# Side-chain swaps in a nanobody against an Amphi-Trp domain-containing protein

Target, an Amphi-Trp domain-containing protein from Thermococcaceae: MLRMGCGKKAREEVTPEVREKVKELLSRAELVERGGKVVVFVDGKKVGKLKFMAPVDELEVESVWRGPFGTKVELSWRGRFAGSLLLREGL

Starting nanobody, numbered sequentially like the target: QLQLVESGGGLVQAGGSLRLSCTASGSVELMGWFRQGPGKEREFVAYIDVDDGTTYYADSVKGRFTISRDNAKNTLYLQMNSLKSEDTAVYYCAAVPDWFTDDDTVWGKGTRVTVSS

Co-folded model of the target and the binder:
Amino acid sequence: MLRMGCGKKAREEVTPEVREKVKELLSRAELVERGGKVVVFVDGKKVGKLKFMAPVDELEVESVWRGPFGTKVELSWRGRFAGSLLLREGL
Amino acid sequence: QLQLVESGGGLVQAGGSLRLSCTASGSVELMGWFRQGPGKEREFVAYIDVDDGTTYYADSVKGRFTISRDNAKNTLYLQMNSLKSEDTAVYYCAAVPDWFTDDDTVWGKGTRVTVSS
Repeated sequence: MLRMGCGKKAREEVTPEVREKVKELLSRAELVERGGKVVVFVDGKKVGKLKFMAPVDELEVESVWRGPFGTKVELSWRGRFAGSLLLREGL
Repeated sequence: QLQLVESGGGLVQAGGSLRLSCTASGSVELMGWFRQGPGKEREFVAYIDVDDGTTYYADSVKGRFTISRDNAKNTLYLQMNSLKSEDTAVYYCAAVPDWFTDDDTVWGKGTRVTVSS
């Protein structure tokens, strides 16, 4: 088990299992434009934000980080950073 | 550089209430409360997304604690009701200045809450 210092994030390995879990999560997502951002909802709960609207099935996991507020999943669209998810419970 | 100043800790009887405050010196997008009890690791209590007011609570405090924010004062609150001895801890304010950047979480110094029976 990794010991986390106060305020630090730890990078996690992006395995095929992680990619499939994120794909499944996003398949249930609703994207809503708000205040110049796109808010990501899954099962009625906000789980993330994107800088722009993109098809959920074209979003790819760039990196995964574990930190104090939860697991942050950074997403890309066609090679460009698109935004991130913040998952309190992890994947 | 962002600074967080907590206040409001103290000694309180079980069943009582206490309100914690945390003022941020600059812009933040995510703010929350964590706590560390005697002999325990720091644990999540609650957070609020400053942009839209979305909140999330640890199961152990749901229904008893309320997180809120006064945007004009850049101040985060934690209203703690029905306090139990298990709530005894140092409470830390924490914040993230920008959602999309890879910034480390900023922490306050903490404020002590002691719940006596």

None of these binders was made or assayed; all structures and binding outcomes were computed.

## D51Q

Scoring D51Q suggested poorer binding to the target. Asp51, in the binder's CDR2 loop, had formed salt bridges with target Lys37 and Lys49, whereas neutral glutamine only grazed target Lys46 and Lys49. Binder Glu29 and Asp49 also lost salt bridges, so the charge probably supported a wider network. The starting design remained the parent sequence, the best so far and the basis for the next mutant.

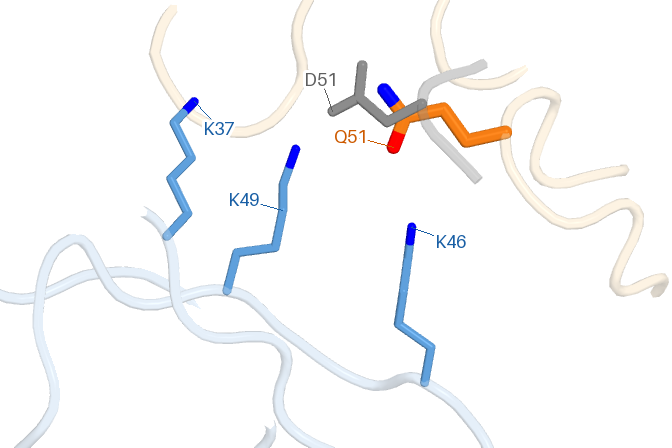
D51Q, with the old side chain gray, the new one orange, and target Lys37, Lys46 and Lys49 blue. In every panel, a dashed line is a polar contact in that particular model; the text counts only contacts that most of the models share.

## A95R+F100D

With A95R+F100D, predicted binding came out far weaker than for the parent sequence, and no reliable pose emerged. In CDR3, Ala95 had scarcely met the target, but Phe100 had lain against target Lys37, Lys49, Leu50, Lys51, Phe81 and Gly83. Losing that ring was a plausible cause, although the bulky arginine may also have contributed.

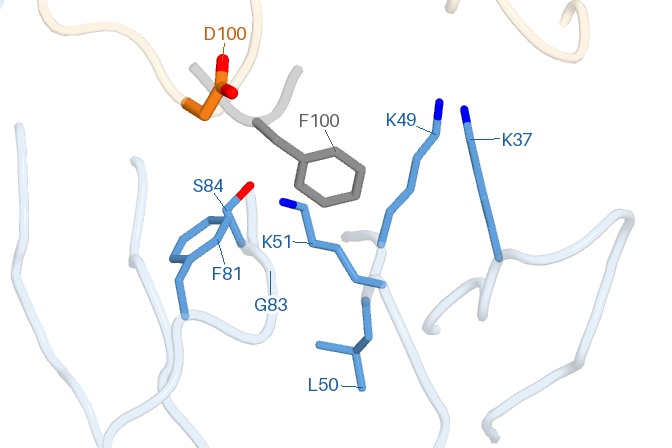
F100D among target Lys49, Leu50, Lys51 and Phe81.

## W99E+D104H

With W99E+D104H, the binder was predicted to grip the target less well. Trp99 in CDR3 had covered target Gly48, Lys49 and Leu86 and hydrogen-bonded to Lys72 and Ser84; glutamate merely brushed Lys49. His104 gained contacts with target Lys9, Lys72 and Glu74, but in the shifted pose these apparently did not compensate.

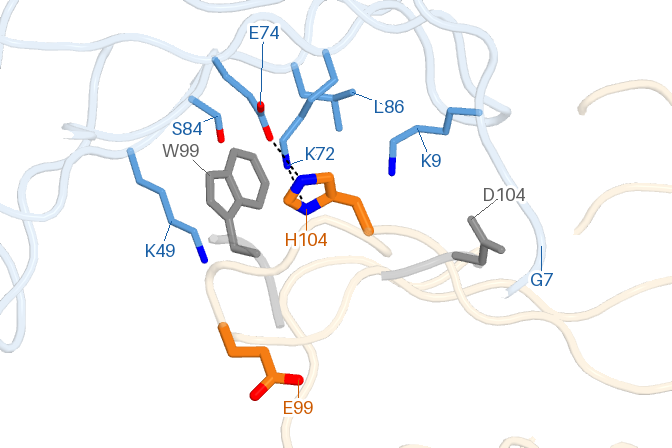
W99E+D104H with target Lys9, Lys49, Lys72, Glu74 and Leu86.

## A94Q

A94Q was likely a setback for modeled binding. At the base of CDR3, glutamine touched target Phe69 as alanine had, but the pose shifted and binder Thr101 lost its backbone hydrogen bond to target Lys72. The longer side chain may have nudged the loop out of place.

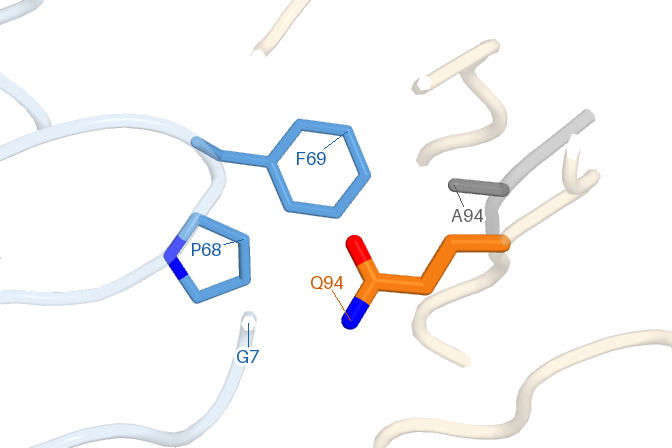
A94Q beside target Gly7, Pro68 and Phe69.

## A94Y

The modeled complex suggested that A94Y left binding about unchanged. The binder adopted a different pose, in which Tyr94 left target Phe69 to lie against target Gly5 and hydrogen-bond to its backbone. A larger residue here was thus not always costly, but the parent sequence was retained.

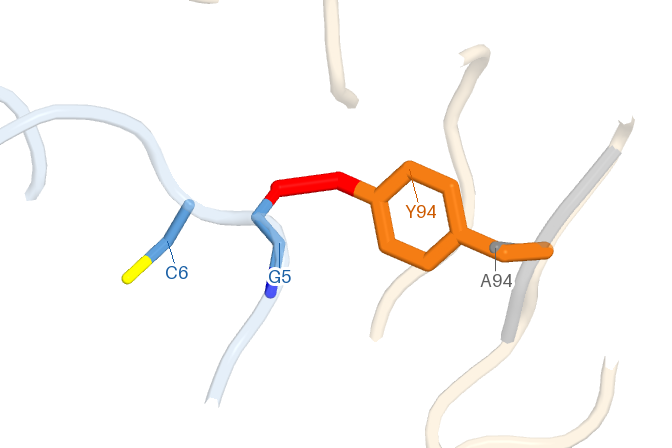
A94Y near target Gly5 and Cys6, with the old binder laid onto the new pose.

## G32A+Y47I

Scoring G32A+Y47I suggested poorer binding. Ala32, just after CDR1, made fuller contact with target Phe69 than glycine had. Ile47, just before CDR2, kept tyrosine's contact with that ring and added target Arg88. Binder Asp51 lost its salt bridge to target Lys37, but the local contacts did not explain the decline.

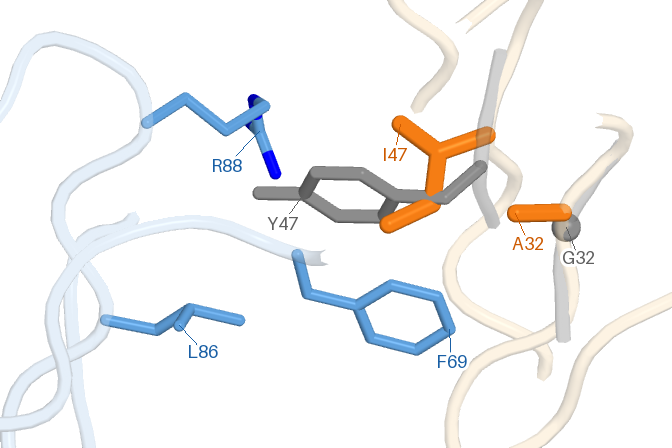
G32A+Y47I with target Phe69, Leu86 and Arg88.

## D102S

With D102S, predicted binding came out about equal to that of the parent sequence. Asp102 in CDR3 had paired with target Lys9 while sitting near the like charge of target Glu74. Serine hydrogen-bonded to that glutamate, so relief of repulsion probably offset the lost salt bridge. The swap was not kept.

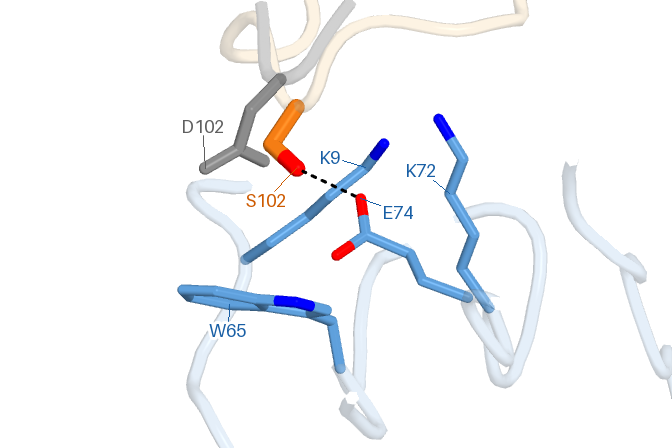
D102S among target Lys9, Trp65, Lys72 and Glu74.

## F100T+D102S

With F100T+D102S, the binder was expected to hold the target more weakly. Thr100 lost the ring's broad contacts and barely reached target Lys72, to which Ser102 now made a backbone hydrogen bond. The pose shifted, and salt bridges elsewhere broke. Since D102S alone had been neutral, removing Phe100 was the likely cause.

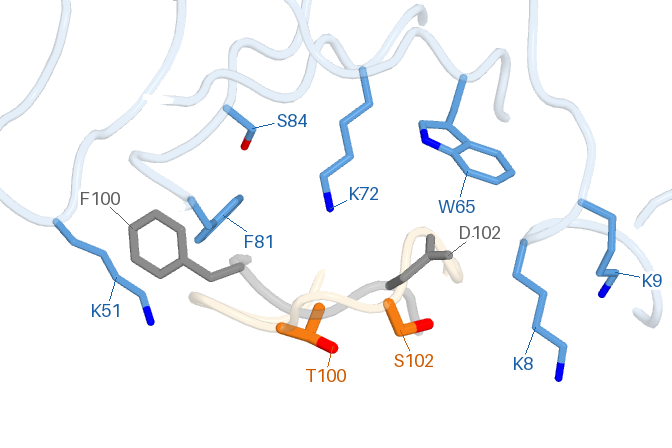
F100T+D102S with target Lys9, Lys51, Lys72 and Phe81.

## G32M+D52E

G32M+D52E was a predicted setback. The binder settled in a different pose, where Met32 had no stable partner and Glu52 paired with target Arg88, replacing the bridge from Asp52 to target Lys46. Either bulk in place of glycine or the longer acid could have prompted the move.

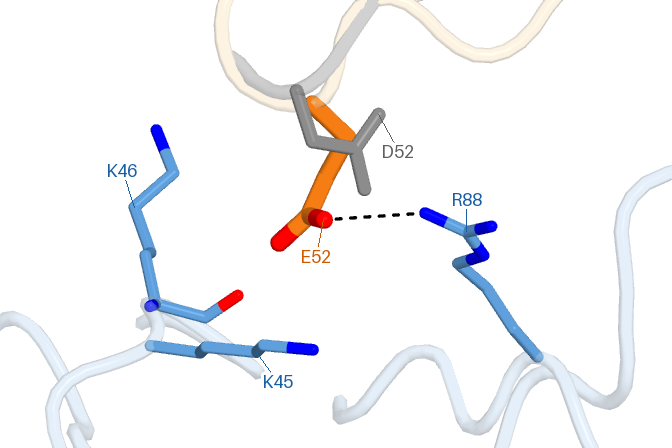
D52E near target Lys45, Lys46 and Arg88, with the old binder laid onto the new pose.

## L30W+W99Q

The modeled complex suggested that L30W+W99Q loosened binding. Position 30 in CDR1 exchanged target Phe69 for Leu86. Gln99 hydrogen-bonded to target Lys72 and Ser84 but lacked tryptophan's packing. Polar bonds may have been a poor substitute for nonpolar surface, though neither swap was tried alone.

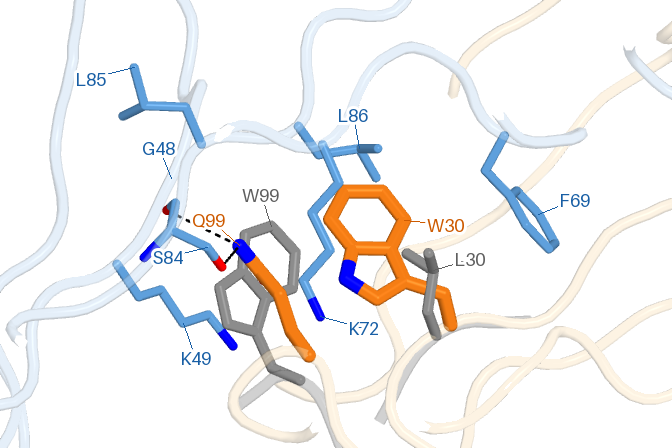
L30W+W99Q with target Phe69, Lys72, Ser84 and Leu86.

## G32Q+T105V

Scoring G32Q+T105V suggested much poorer binding, and the binder could not be placed with confidence. Gly32 had skimmed target Phe69, while Thr105 in CDR3 had rested on it. Crowding by glutamine or loss of the threonine hydroxyl might have been responsible.

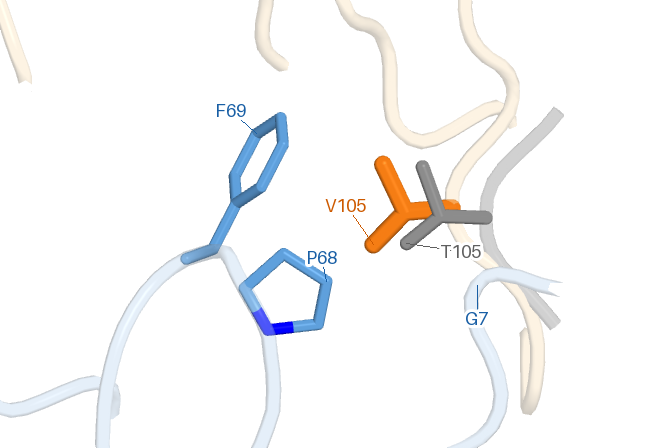
T105V beside target Gly7, Pro68 and Phe69.

## Y47Q+D49W

With Y47Q+D49W, predicted binding came out stronger, and this mutant became the parent sequence. Gln47 maintained contact with target Phe69. Trp49 in CDR2 replaced salt bridges to target Lys46 and Lys49 with packing against the same lysines, whose long hydrocarbon stems can suit an aromatic ring.

The charge pairs also rearranged: binder Glu29 gained target Lys49, and binder Asp51 exchanged target Lys37 for Lys46. The lysines thus appeared to gain cover while keeping acidic partners, although this mutant alone could not apportion the credit.

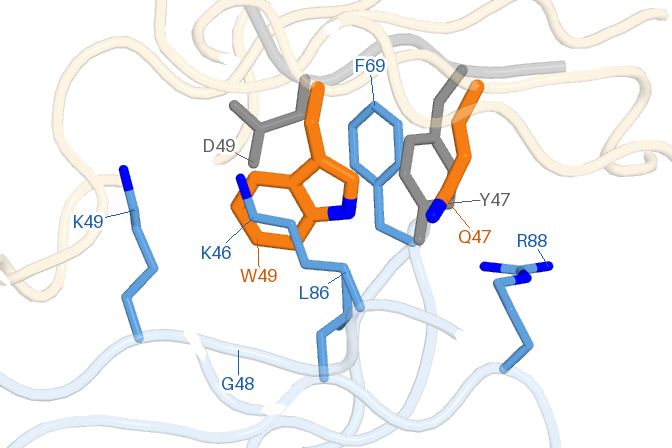
Y47Q+D49W with target Lys46, Lys49 and Phe69.

## V50W

With V50W, the binder was predicted to grip about as well as its new parent sequence. Neither residue at this CDR2 position made lasting contact with the target, and binder Phe100 lost touch with target Lys37 at no evident cost. The parent sequence stood.

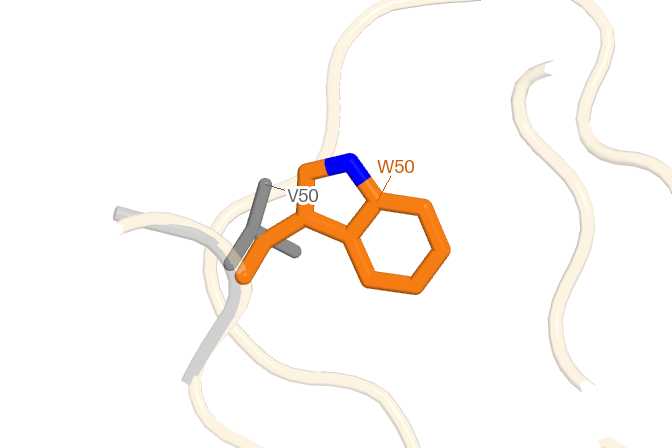
V50W, with no target residue close enough to be drawn.

## V96F

V96F was likely a step backward in computed binding. Both side chains at this CDR3 position lay against target Phe69, and binder Thr55 even gained a backbone hydrogen bond to target Lys45. The contacts left the loss unexplained, though the larger ring may have fitted less comfortably.

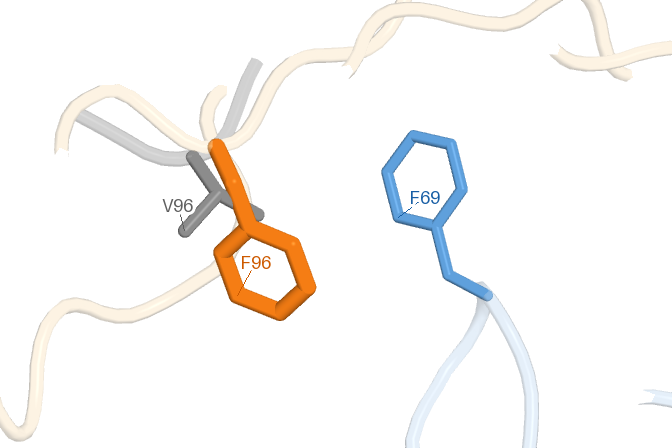
V96F beside target Phe69.

## D103N

The modeled complex suggested that D103N made little difference to binding. Asp103 in CDR3 had hardly touched target Lys9. Asparagine gained a backbone hydrogen bond to it while binder Asp102 lost one, apparently an even trade, and the swap was not retained.

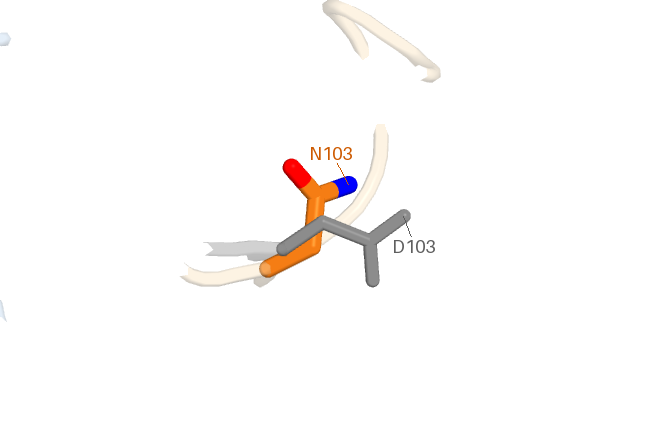
D103N, with no target residue near enough to be shown.

## W49E+D51Y

Scoring W49E+D51Y suggested far poorer binding. Both positions abandoned target Lys46 and Lys49: Glu49 paired with target Arg88, and Tyr51 only grazed target Arg34. Removing the aromatic cover and its neighboring acid together probably detached this part of CDR2 from the lysines.

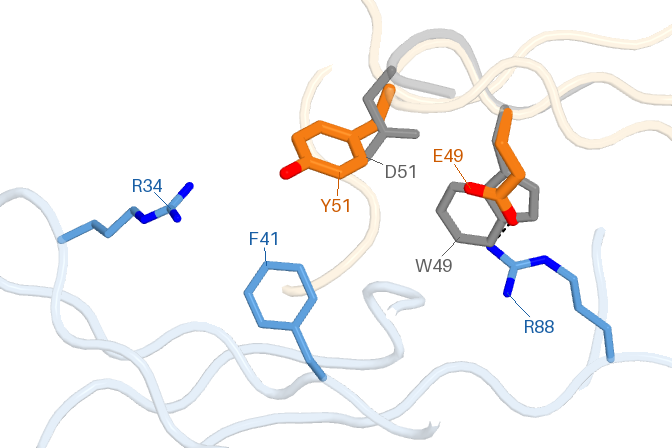
W49E+D51Y near target Arg34, Phe41 and Arg88, with the old binder laid onto the new pose.

## W99M

With W99M, predicted binding came out stronger, and the swap joined the parent sequence. Methionine preserved the backbone hydrogen bond to target Lys72 and packing against target Lys49, Ser84 and Leu85, and added Gly48. Binder Trp49 took over contact with target Leu86 and hydrogen-bonded to the backbone of target Lys46, although binder Asp51 and Asp52 lost salt bridges.

Unlike the glutamate and glutamine tried here in double mutants, methionine kept the site nonpolar. Its slimmer, flexible side chain may also have made room for the binder's Trp49.

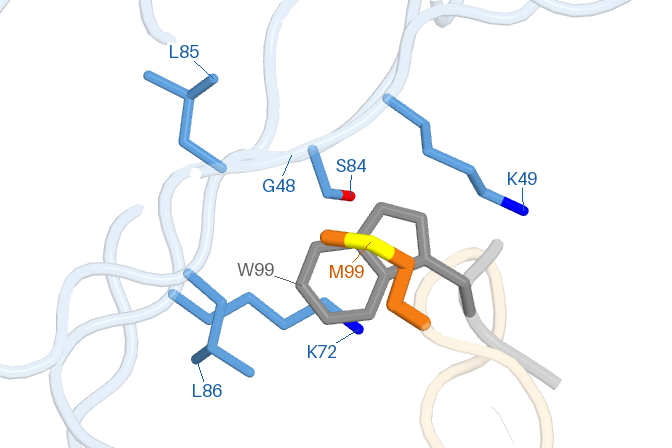
W99M among target Gly48, Lys49, Lys72, Ser84, Leu85 and Leu86.

## A94L+T105V

With A94L+T105V, the binder was predicted to grip far less well, with no dependable pose. Ala94 and Thr105 had both rested against target Phe69. Both mutants containing T105V had now fared badly, casting suspicion on it, but each also enlarged a small residue near that ring.

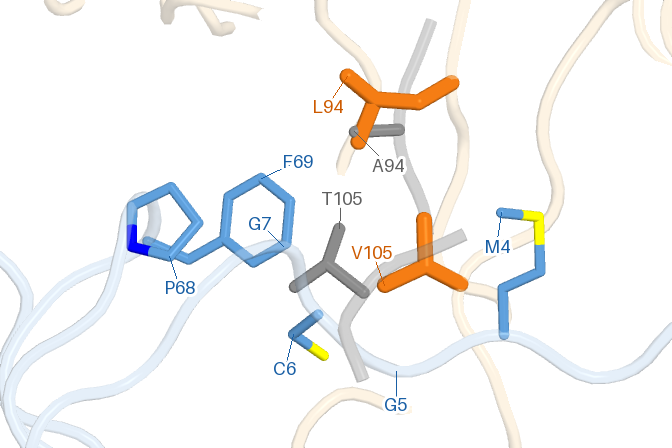
A94L+T105V with target Gly5, Cys6, Pro68 and Phe69.

## Q47Y+V50W

Q47Y+V50W was a predicted improvement, and both swaps were kept. Restored Tyr47 gave up glutamine's hydrogen bond to target Arg88 but spanned target Phe69, Leu86 and Arg88. Binder Trp49 gained packing on target Val47 and Gly48, while Trp50 still found no steady partner.

Because V50W had been neutral in an earlier parent sequence, tyrosine was the likelier source of the gain. That in turn pointed to D49W as the useful half of Y47Q+D49W.

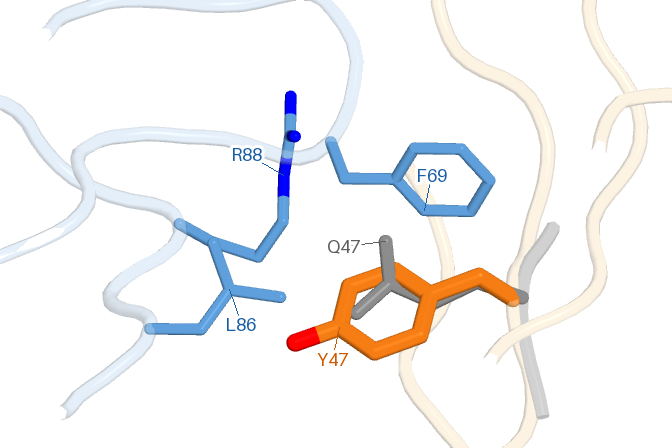
Q47Y beside target Phe69, Leu86 and Arg88.

## D49W+V50W+W99M

The best design overall differed from the start by D49W+V50W+W99M. It was predicted to bind far better, with a confidently modeled interface.

Final sequence: QLQLVESGGGLVQAGGSLRLSCTASGSVELMGWFRQGPGKEREFVAYIWWDDGTTYYADSVKGRFTISRDNAKNTLYLQMNSLKSEDTAVYYCAAVPDMFTDDDTVWGKGTRVTVSS

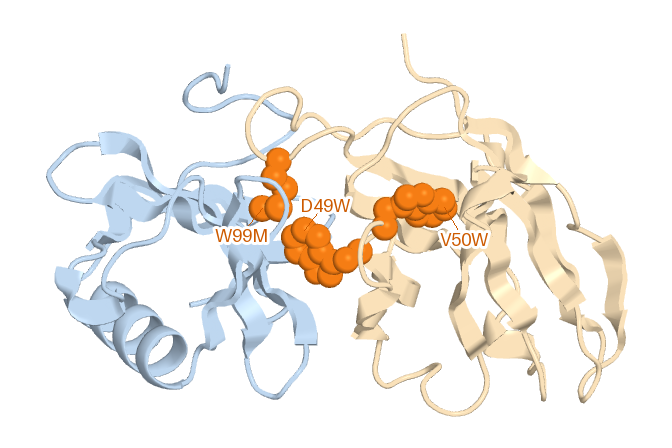
The final complex, with the target pale blue, the binder pale orange and the D49W+V50W+W99M side chains as orange spheres.

The predictions favored a binder that met the target's lysine-rich strands with both nonpolar surface and negative charge. On the binder, that meant tryptophan at 49, flexible methionine at 99 and phenylalanine at 100, with Asp51 and Glu29 pairing with target Lys46 and Lys49, respectively. Around target Phe69, they favored the binder's original Leu30, Tyr47, Ala94, Val96 and Thr105. Binder positions 50, 102 and 103 tolerated the single swaps tried.

The predictions argued against polar replacements at binder positions 99 and 100, removing the acid at 51, and enlarging Gly32 or Val96, although much of that evidence came from paired swaps. Extra bulk at 94 never helped, and T105V remained suspect.